# Tuning a nanobody against Cas2

The target was the bacterial CRISPR-associated protein Cas2: MAVYCISYDLKSDEYKNLIEAIKAYGLWWHQSESTWFIETTQTAKQILENLKVFLKSGDKLIIIQVKQHWCALGHTEKEYDWMKSRKF

The starting nanobody was: EVQLVESGGGVVQPGGSLRLSCAASGFTISRYHLYWYRQAAGIERELIAAISRRGIILYVDSVKGRFTISRDNSENTMYLQMNSLRAEDTGLYYCARGEIDDDDDDDEHVGLLSWGQGTLVTVSS

Folding the sequences together gives this model.
Amino acid sequence: MAVYCISYDLKSDEYKNLIEAIKAYGLWWHQSESTWFIETTQTAKQILENLKVFLKSGDKLIIIQVKQHWCALGHTEKEYDWMKSRKF
Amino acid sequence: EVQLVESGGGVVQPGGSLRLSCAASGFTISRYHLYWYRQAAGIERELIAAISRRGIILYVDSVKGRFTISRDNSENTMYLQMNSLRAEDTGLYYCARGEIDDDDDDDEHVGLLSWGQGTLVTVSS
């Protein structure tokens, strides 16, 4: 298992399909407007290949594997509990 | 009450086919993201296929081209057609539903899953 941060910057308002594709990973955290975390057995390249079909010219997407040493501020207890429950 | 009941598992030879069903009650499947997971002995439960509420489909590489996820909203049932089965496909197969109904609710920040009981698939020669 691995945990990834997904961050995007879309030129259009047509992001519903990208969001649905991220949610298709099952275990996700919508941390802020354009920032998500997922837990999956896939590699960052596999995730990119799945998500890129929902991007258009000029859109940006980055996928970064994260480690267990994290901290955060301003989130709910449910959000913290989600991240604490991941397998890195 | 929300229930997911898997069926269609069994013993099959390599190269064979099985069709799994996930019958849902207590909710309307078209409103939720739906998932197939599998768990082989000594391995964590892994996502293998998903169909989002809006119909976006994801497969992991190990099943692409061999497995097909689908749903029948009129029967409130999701399916997994499994072809060209291999020994490594042996395991417990679970269907799952997202816990959060996708709404304009600002409290929807995390995705968690509700699980079925599992159906056993054994691929052996």

The site on Cas2 ran from a helix carrying Glu20, Lys23 and Ala24 into a strand spanning Leu27 to Ser32, with Lys78, Glu79 and Trp82 on another helix. The nanobody's CDR1 and CDR2 covered the first helix, while CDR3 paired with the strand. Numbering is sequential along each chain. All structures and outcomes here are computed predictions, with no measurements behind them.

## 1. Tyr35Glu and Ser52Asp

The Tyr35Glu and Ser52Asp swaps sharply reduced predicted affinity. Tyr35 had hydrogen-bonded to the backbone of target Lys23, and Ser52 to target Glu20. The variant could not be docked reliably, so repulsion between the new acids and Glu20 is only an inference.

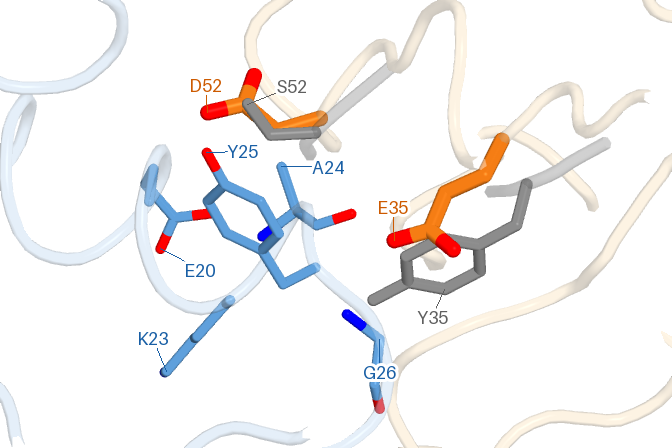
Tyr35Glu and Ser52Asp, old side chains gray and new ones orange, with target Glu20, Lys23 and Ala24 in blue. Throughout, dashed lines are the polar contacts of just the one model drawn; a bond that most other predictions lack is treated as absent in the text.

## 2. Leu58Asn and Gly111Val

The binder bearing Leu58Asn and Gly111Val was predicted to engage Cas2 far less tightly than the running best. Leu58 had covered target Ala24 and Tyr25, and the Gly111 backbone had bonded to target Trp28 and Trp82. No trustworthy arrangement emerged; lost hydrophobic surface or crowding at the strand could be responsible.

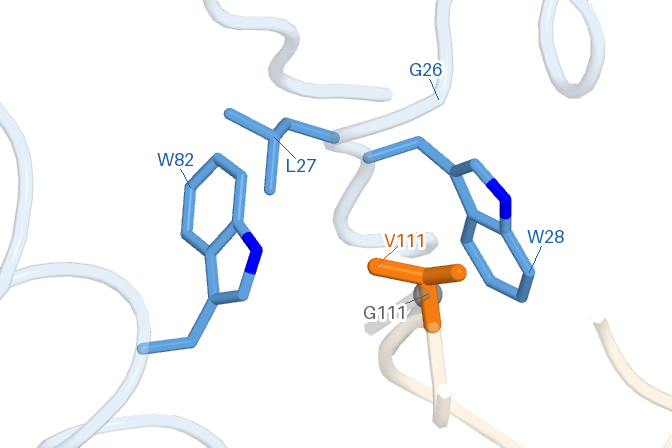
Gly111Val with target Trp28 and Trp82.

## 3. Tyr35Phe and Ser52Asn

Judged against the running best, the Tyr35Phe and Ser52Asn variant's modelled hold was looser. Phe35 still lay against target Ala24 and Gly26 but lacked the hydroxyl to bond with Lys23. Asn52 only grazed target Glu20, so both positions gave up hydrogen bonding.

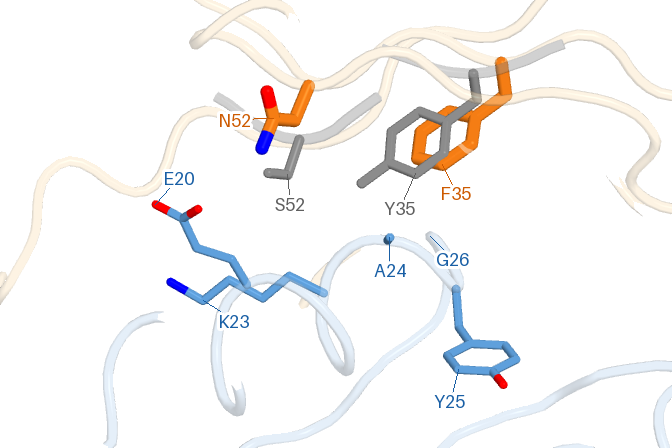
Tyr35Phe and Ser52Asn with target Glu20, Lys23 and Gly26.

## 4. Ala50Ile and Ser52Tyr

Ala50Ile and Ser52Tyr greatly reduced computed affinity. The small originals had rested on target Ala24 and Glu20, respectively. Their replacements yielded no dependable complex, perhaps because there was little room against the helix.

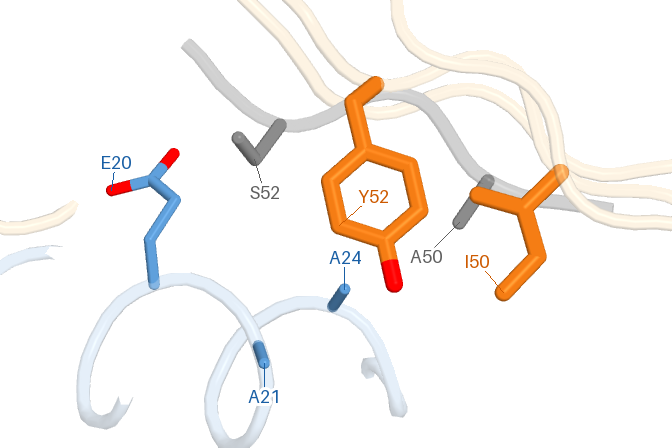
Ala50Ile and Ser52Tyr with target Glu20, Ala21 and Ala24.

## 5. Glu108Tyr and His109Thr

With Glu108Tyr and His109Thr, the binder was expected to engage Cas2 more tightly than the running best. Glu108 had only brushed target Trp28, whereas the tyrosine's broad ring met His30, Ser32 and Glu33. Thr109 kept the backbone bond to target His30 and traded contact with Glu79 for Trp28. Either swap may have helped, and both were carried forward.

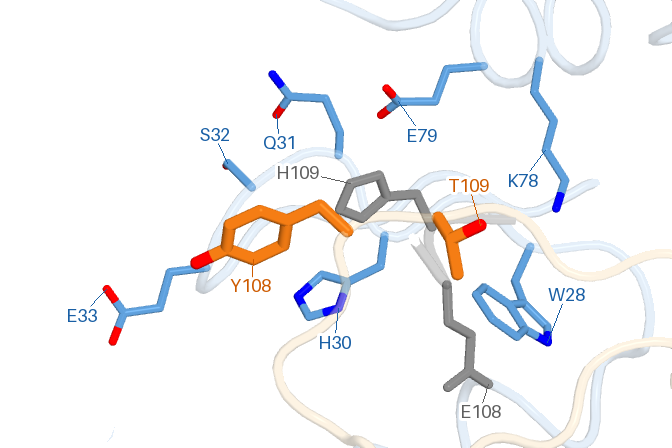
Glu108Tyr and His109Thr with target Trp28, His30, Ser32 and Glu33.

## 6. Tyr35Ile and Asp107Lys

The Tyr35Ile and Asp107Lys variant's predicted hold was neither firmer nor looser. Hydrogen bonds to target Lys23 and His30 disappeared, but the binder's Tyr37 and Glu44 gained bonds to the target backbone, possibly compensating. Neither swap was kept.

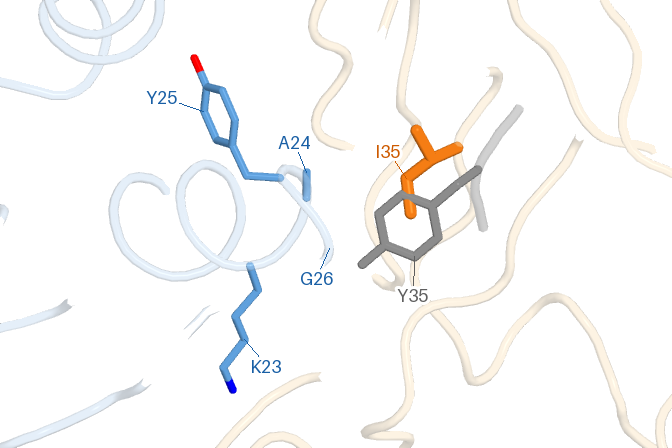
Tyr35Ile with target Lys23, Ala24 and Gly26.

## 7. His33Phe and Asp107Leu

The His33Phe and Asp107Leu swaps enhanced predicted affinity. Phe33 retained contact with target Glu20 and Lys23 and also reached Ala24. Leu107 exchanged a backbone bond to target His30 for packing against His30 and Ser32. Added nonpolar contact probably helped, and this design became the running best.

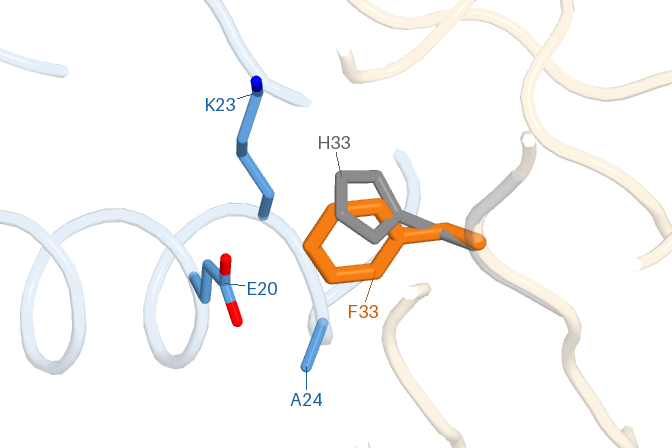
His33Phe with target Glu20, Lys23 and Ala24.

## 8. Ile56Phe

The binder bearing Ile56Phe was modelled to engage Cas2 more tightly than the running best. Isoleucine had touched target Asn17, Glu20 and Phe54; phenylalanine left Asn17 and added Ala21 and Ala24. These small alanines plausibly offered a shallow hydrophobic bed for the ring. The swap was kept.

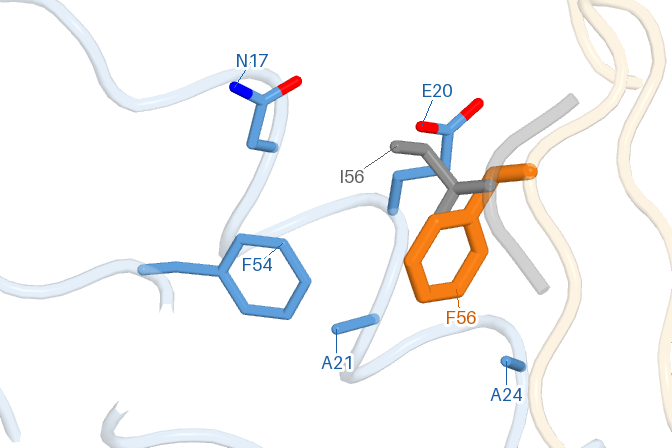
Ile56Phe with target Ala21, Ala24 and Phe54.

## 9. Ser52Lys

Against the running best, the Ser52Lys variant's computed hold was looser. Lysine replaced the hydrogen bond to target Glu20 with a salt bridge, but binder Phe33 lost contact with target Glu20 and Ala24. The long side chain apparently cost its neighbours more than the charge pair repaid.

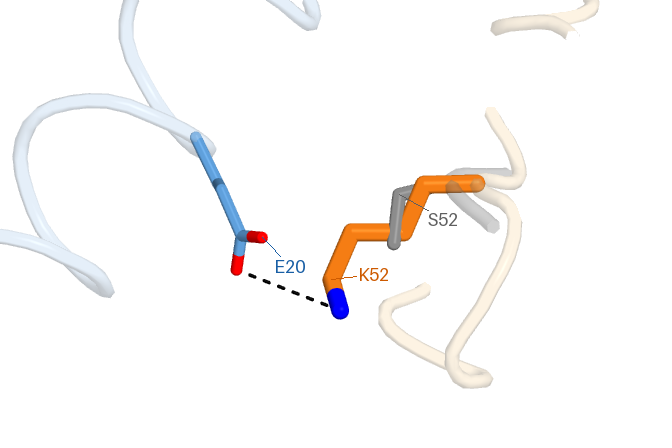
Ser52Lys with target Glu20.

## 10. Ser52Lys and Glu99Trp

Together, Ser52Lys and Glu99Trp reduced predicted affinity. Trp99 kept contact with target Trp28 and added Lys23. Lys52 again paired with target Glu20, which lost its salt bridge to binder Arg54 and its contact with Phe56, suggesting competition for the same acid.

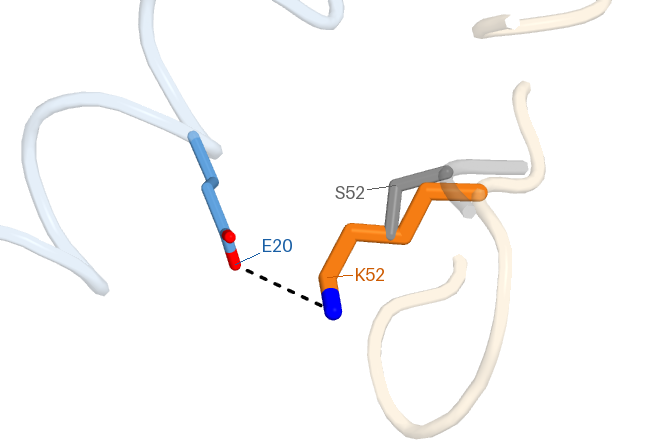
Ser52Lys beside target Glu20.

## 11. Leu107Asp

The binder bearing the Leu107Asp reversion was predicted to engage Cas2 less tightly. Leucine had lain across target His30, Ser32 and Glu33; aspartate made no lasting contact, although binder Tyr108 took over that patch. This isolated leucine's advantage, which probably reflected better packing and the absence of an acid near Glu33.

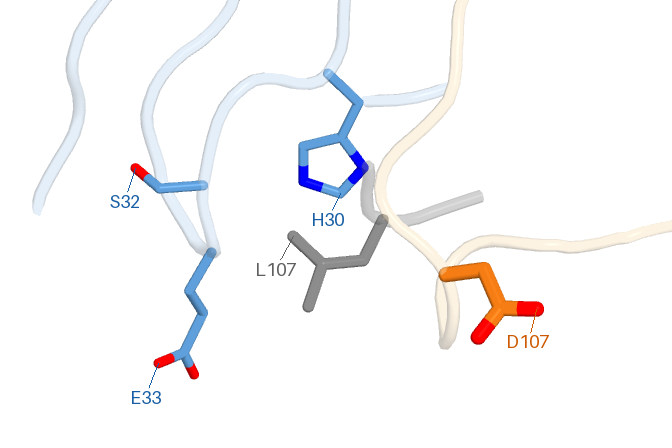
Leu107Asp with target His30, Ser32 and Glu33.

## 12. Phe33His and Thr109His

With Phe33His and Thr109His, the modelled hold was far looser than the running best's. His33 kept target Lys23 but lost Glu20 and Ala24, while His109 preserved the backbone bond to target His30 and touched Trp28. Framework bonds to target Met1 and Tyr25 also vanished. The two reversions' effects could not be separated.

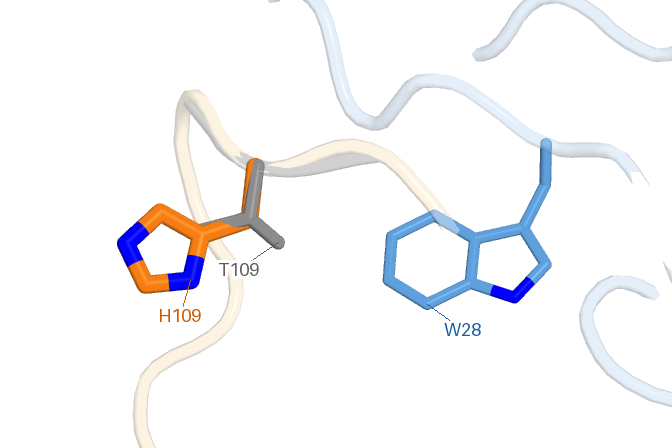
Thr109His with target Trp28.

## 13. Asp106Met and Val110Phe

Asp106Met and Val110Phe strongly reduced expected affinity. Asp106 had formed a salt bridge with target Lys23 and a hydrogen bond to His30; uncharged methionine merely skimmed His30. Phe110 touched the same target residues as valine: Trp29, Lys78, Glu79 and Trp82. The polar losses offer one explanation, but the added bulk may also have hurt.

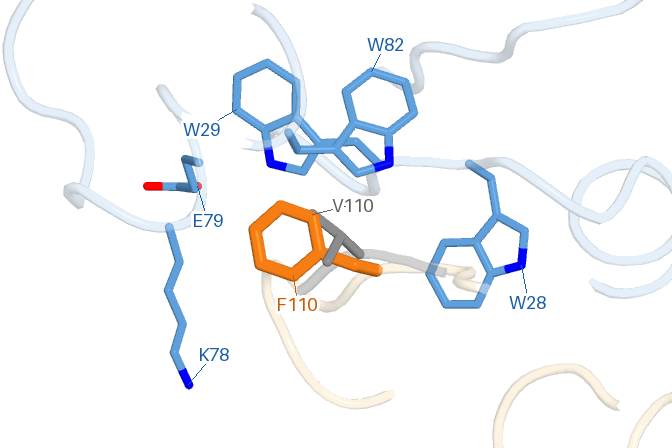
Val110Phe with target Trp29, Lys78, Glu79 and Trp82.

## 14. Val110Thr and Gly111Arg

The binder bearing Val110Thr and Gly111Arg was computed to engage Cas2 far less tightly. Thr110 left valine's site by target Trp29 and Trp82 and took over glycine's backbone pairing with Trp28. Arg111 found no stable partner, suggesting that the loop had slipped out of register.

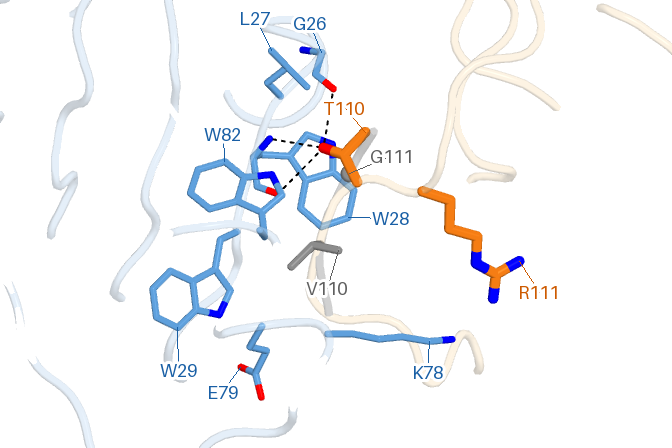
Val110Thr and Gly111Arg with target Trp28, Trp29 and Trp82.

## 15. Leu107Arg and Leu113Phe

Judged against the running best, the Leu107Arg and Leu113Phe variant's predicted hold was looser. Arg107 gained a salt bridge to target Glu33 but lost Ser32 and the backbone bond to His30. Phe113 covered target Gly26 and Leu27 as leucine had. The loss of framework bonds to target Met1 and Tyr25 may have contributed.

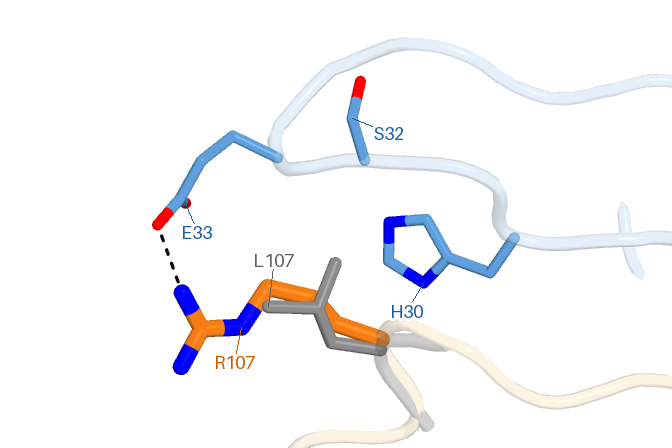
Leu107Arg with target His30, Ser32 and Glu33.

## 16. Phe33Tyr and Leu112Tyr

The Phe33Tyr and Leu112Tyr swaps were roughly neutral for predicted affinity. Tyr33 lost target Ala24, while Tyr112 leaned on target Trp82 and bonded to its backbone, where leucine had scarcely reached. Gain and loss may have cancelled, and the running best stood.

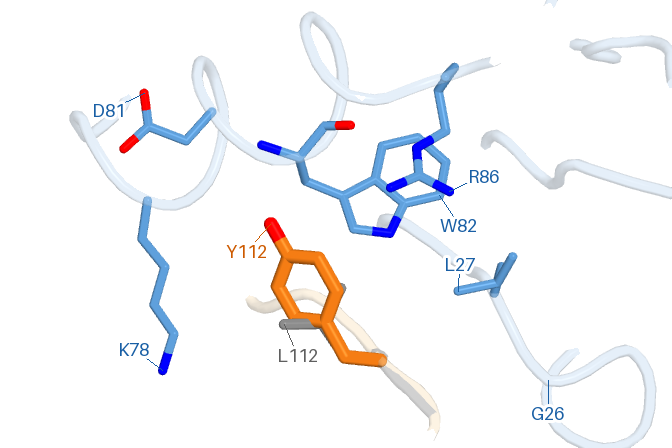
Leu112Tyr with target Gly26, Leu27 and Trp82.

## 17. Leu107Asp and Thr109Gly

With Leu107Asp and Thr109Gly, the binder was expected to engage Cas2 less tightly than the running best. Both positions kept their backbone bonds to target His30, but leucine's packing disappeared, as did the salt bridge from binder Asp106 to target Lys23. Leu107Asp had already hurt alone, so glycine's share was unclear.

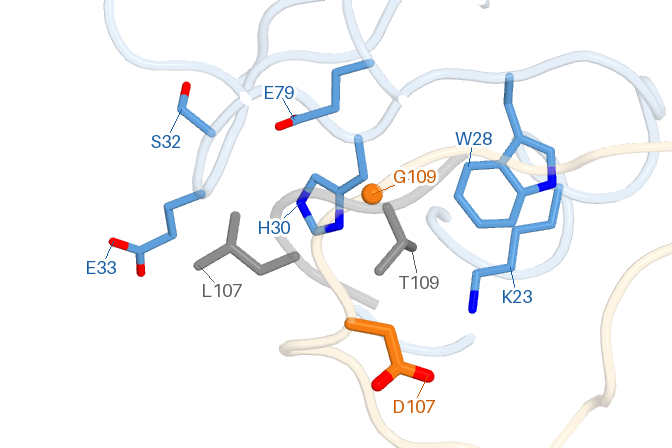
Leu107Asp and Thr109Gly with target Lys23, His30 and Glu33.

## What Cas2 wants from a binder

Design 8 was the best overall, combining His33Phe, Ile56Phe, Asp107Leu, Glu108Tyr and His109Thr, with predicted binding far better than at the start.

Its sequence was: EVQLVESGGGVVQPGGSLRLSCAASGFTISRYFLYWYRQAAGIERELIAAISRRGFILYVDSVKGRFTISRDNSENTMYLQMNSLRAEDTGLYYCARGEIDDDDDDLYTVGLLSWGQGTLVTVSS

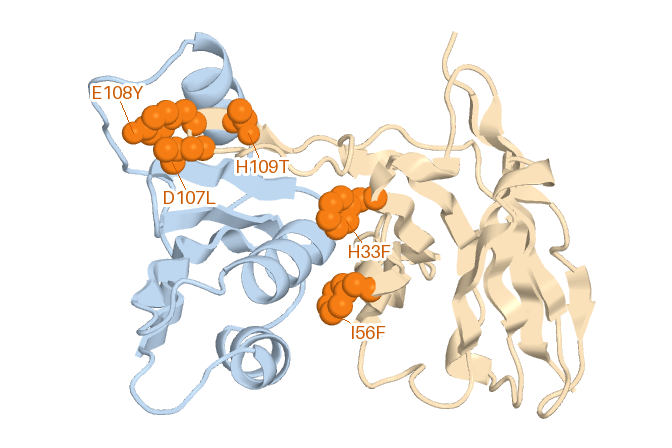
The final complex, with Cas2 pale blue, the nanobody pale orange and side chains that differ from the start as orange spheres.

Over the target helix around Ala24, the predictions favored hydrophobic rings on the binder: phenylalanine at 56, which helped alone, and at 33, which changed only in pairs. They also favored a small serine at 52 to bond with target Glu20. Every design replacing it fared worse, though only lysine was tested alone. Binder Tyr35 supplied a hydrogen bond but was dispensable in one design.

Along the target strand, the predictions favored leucine at binder position 107, the Tyr108 and Thr109 pair, and backbone pairing with target Trp28 and His30. Paired swaps suggested keeping an acid at 106 for target Lys23, a compact valine at 110 against Trp29 and Trp82, and glycine at 111. They argued against bulk at the binder's small contact positions, and against gaining a salt bridge at the expense of existing packing and hydrogen bonds.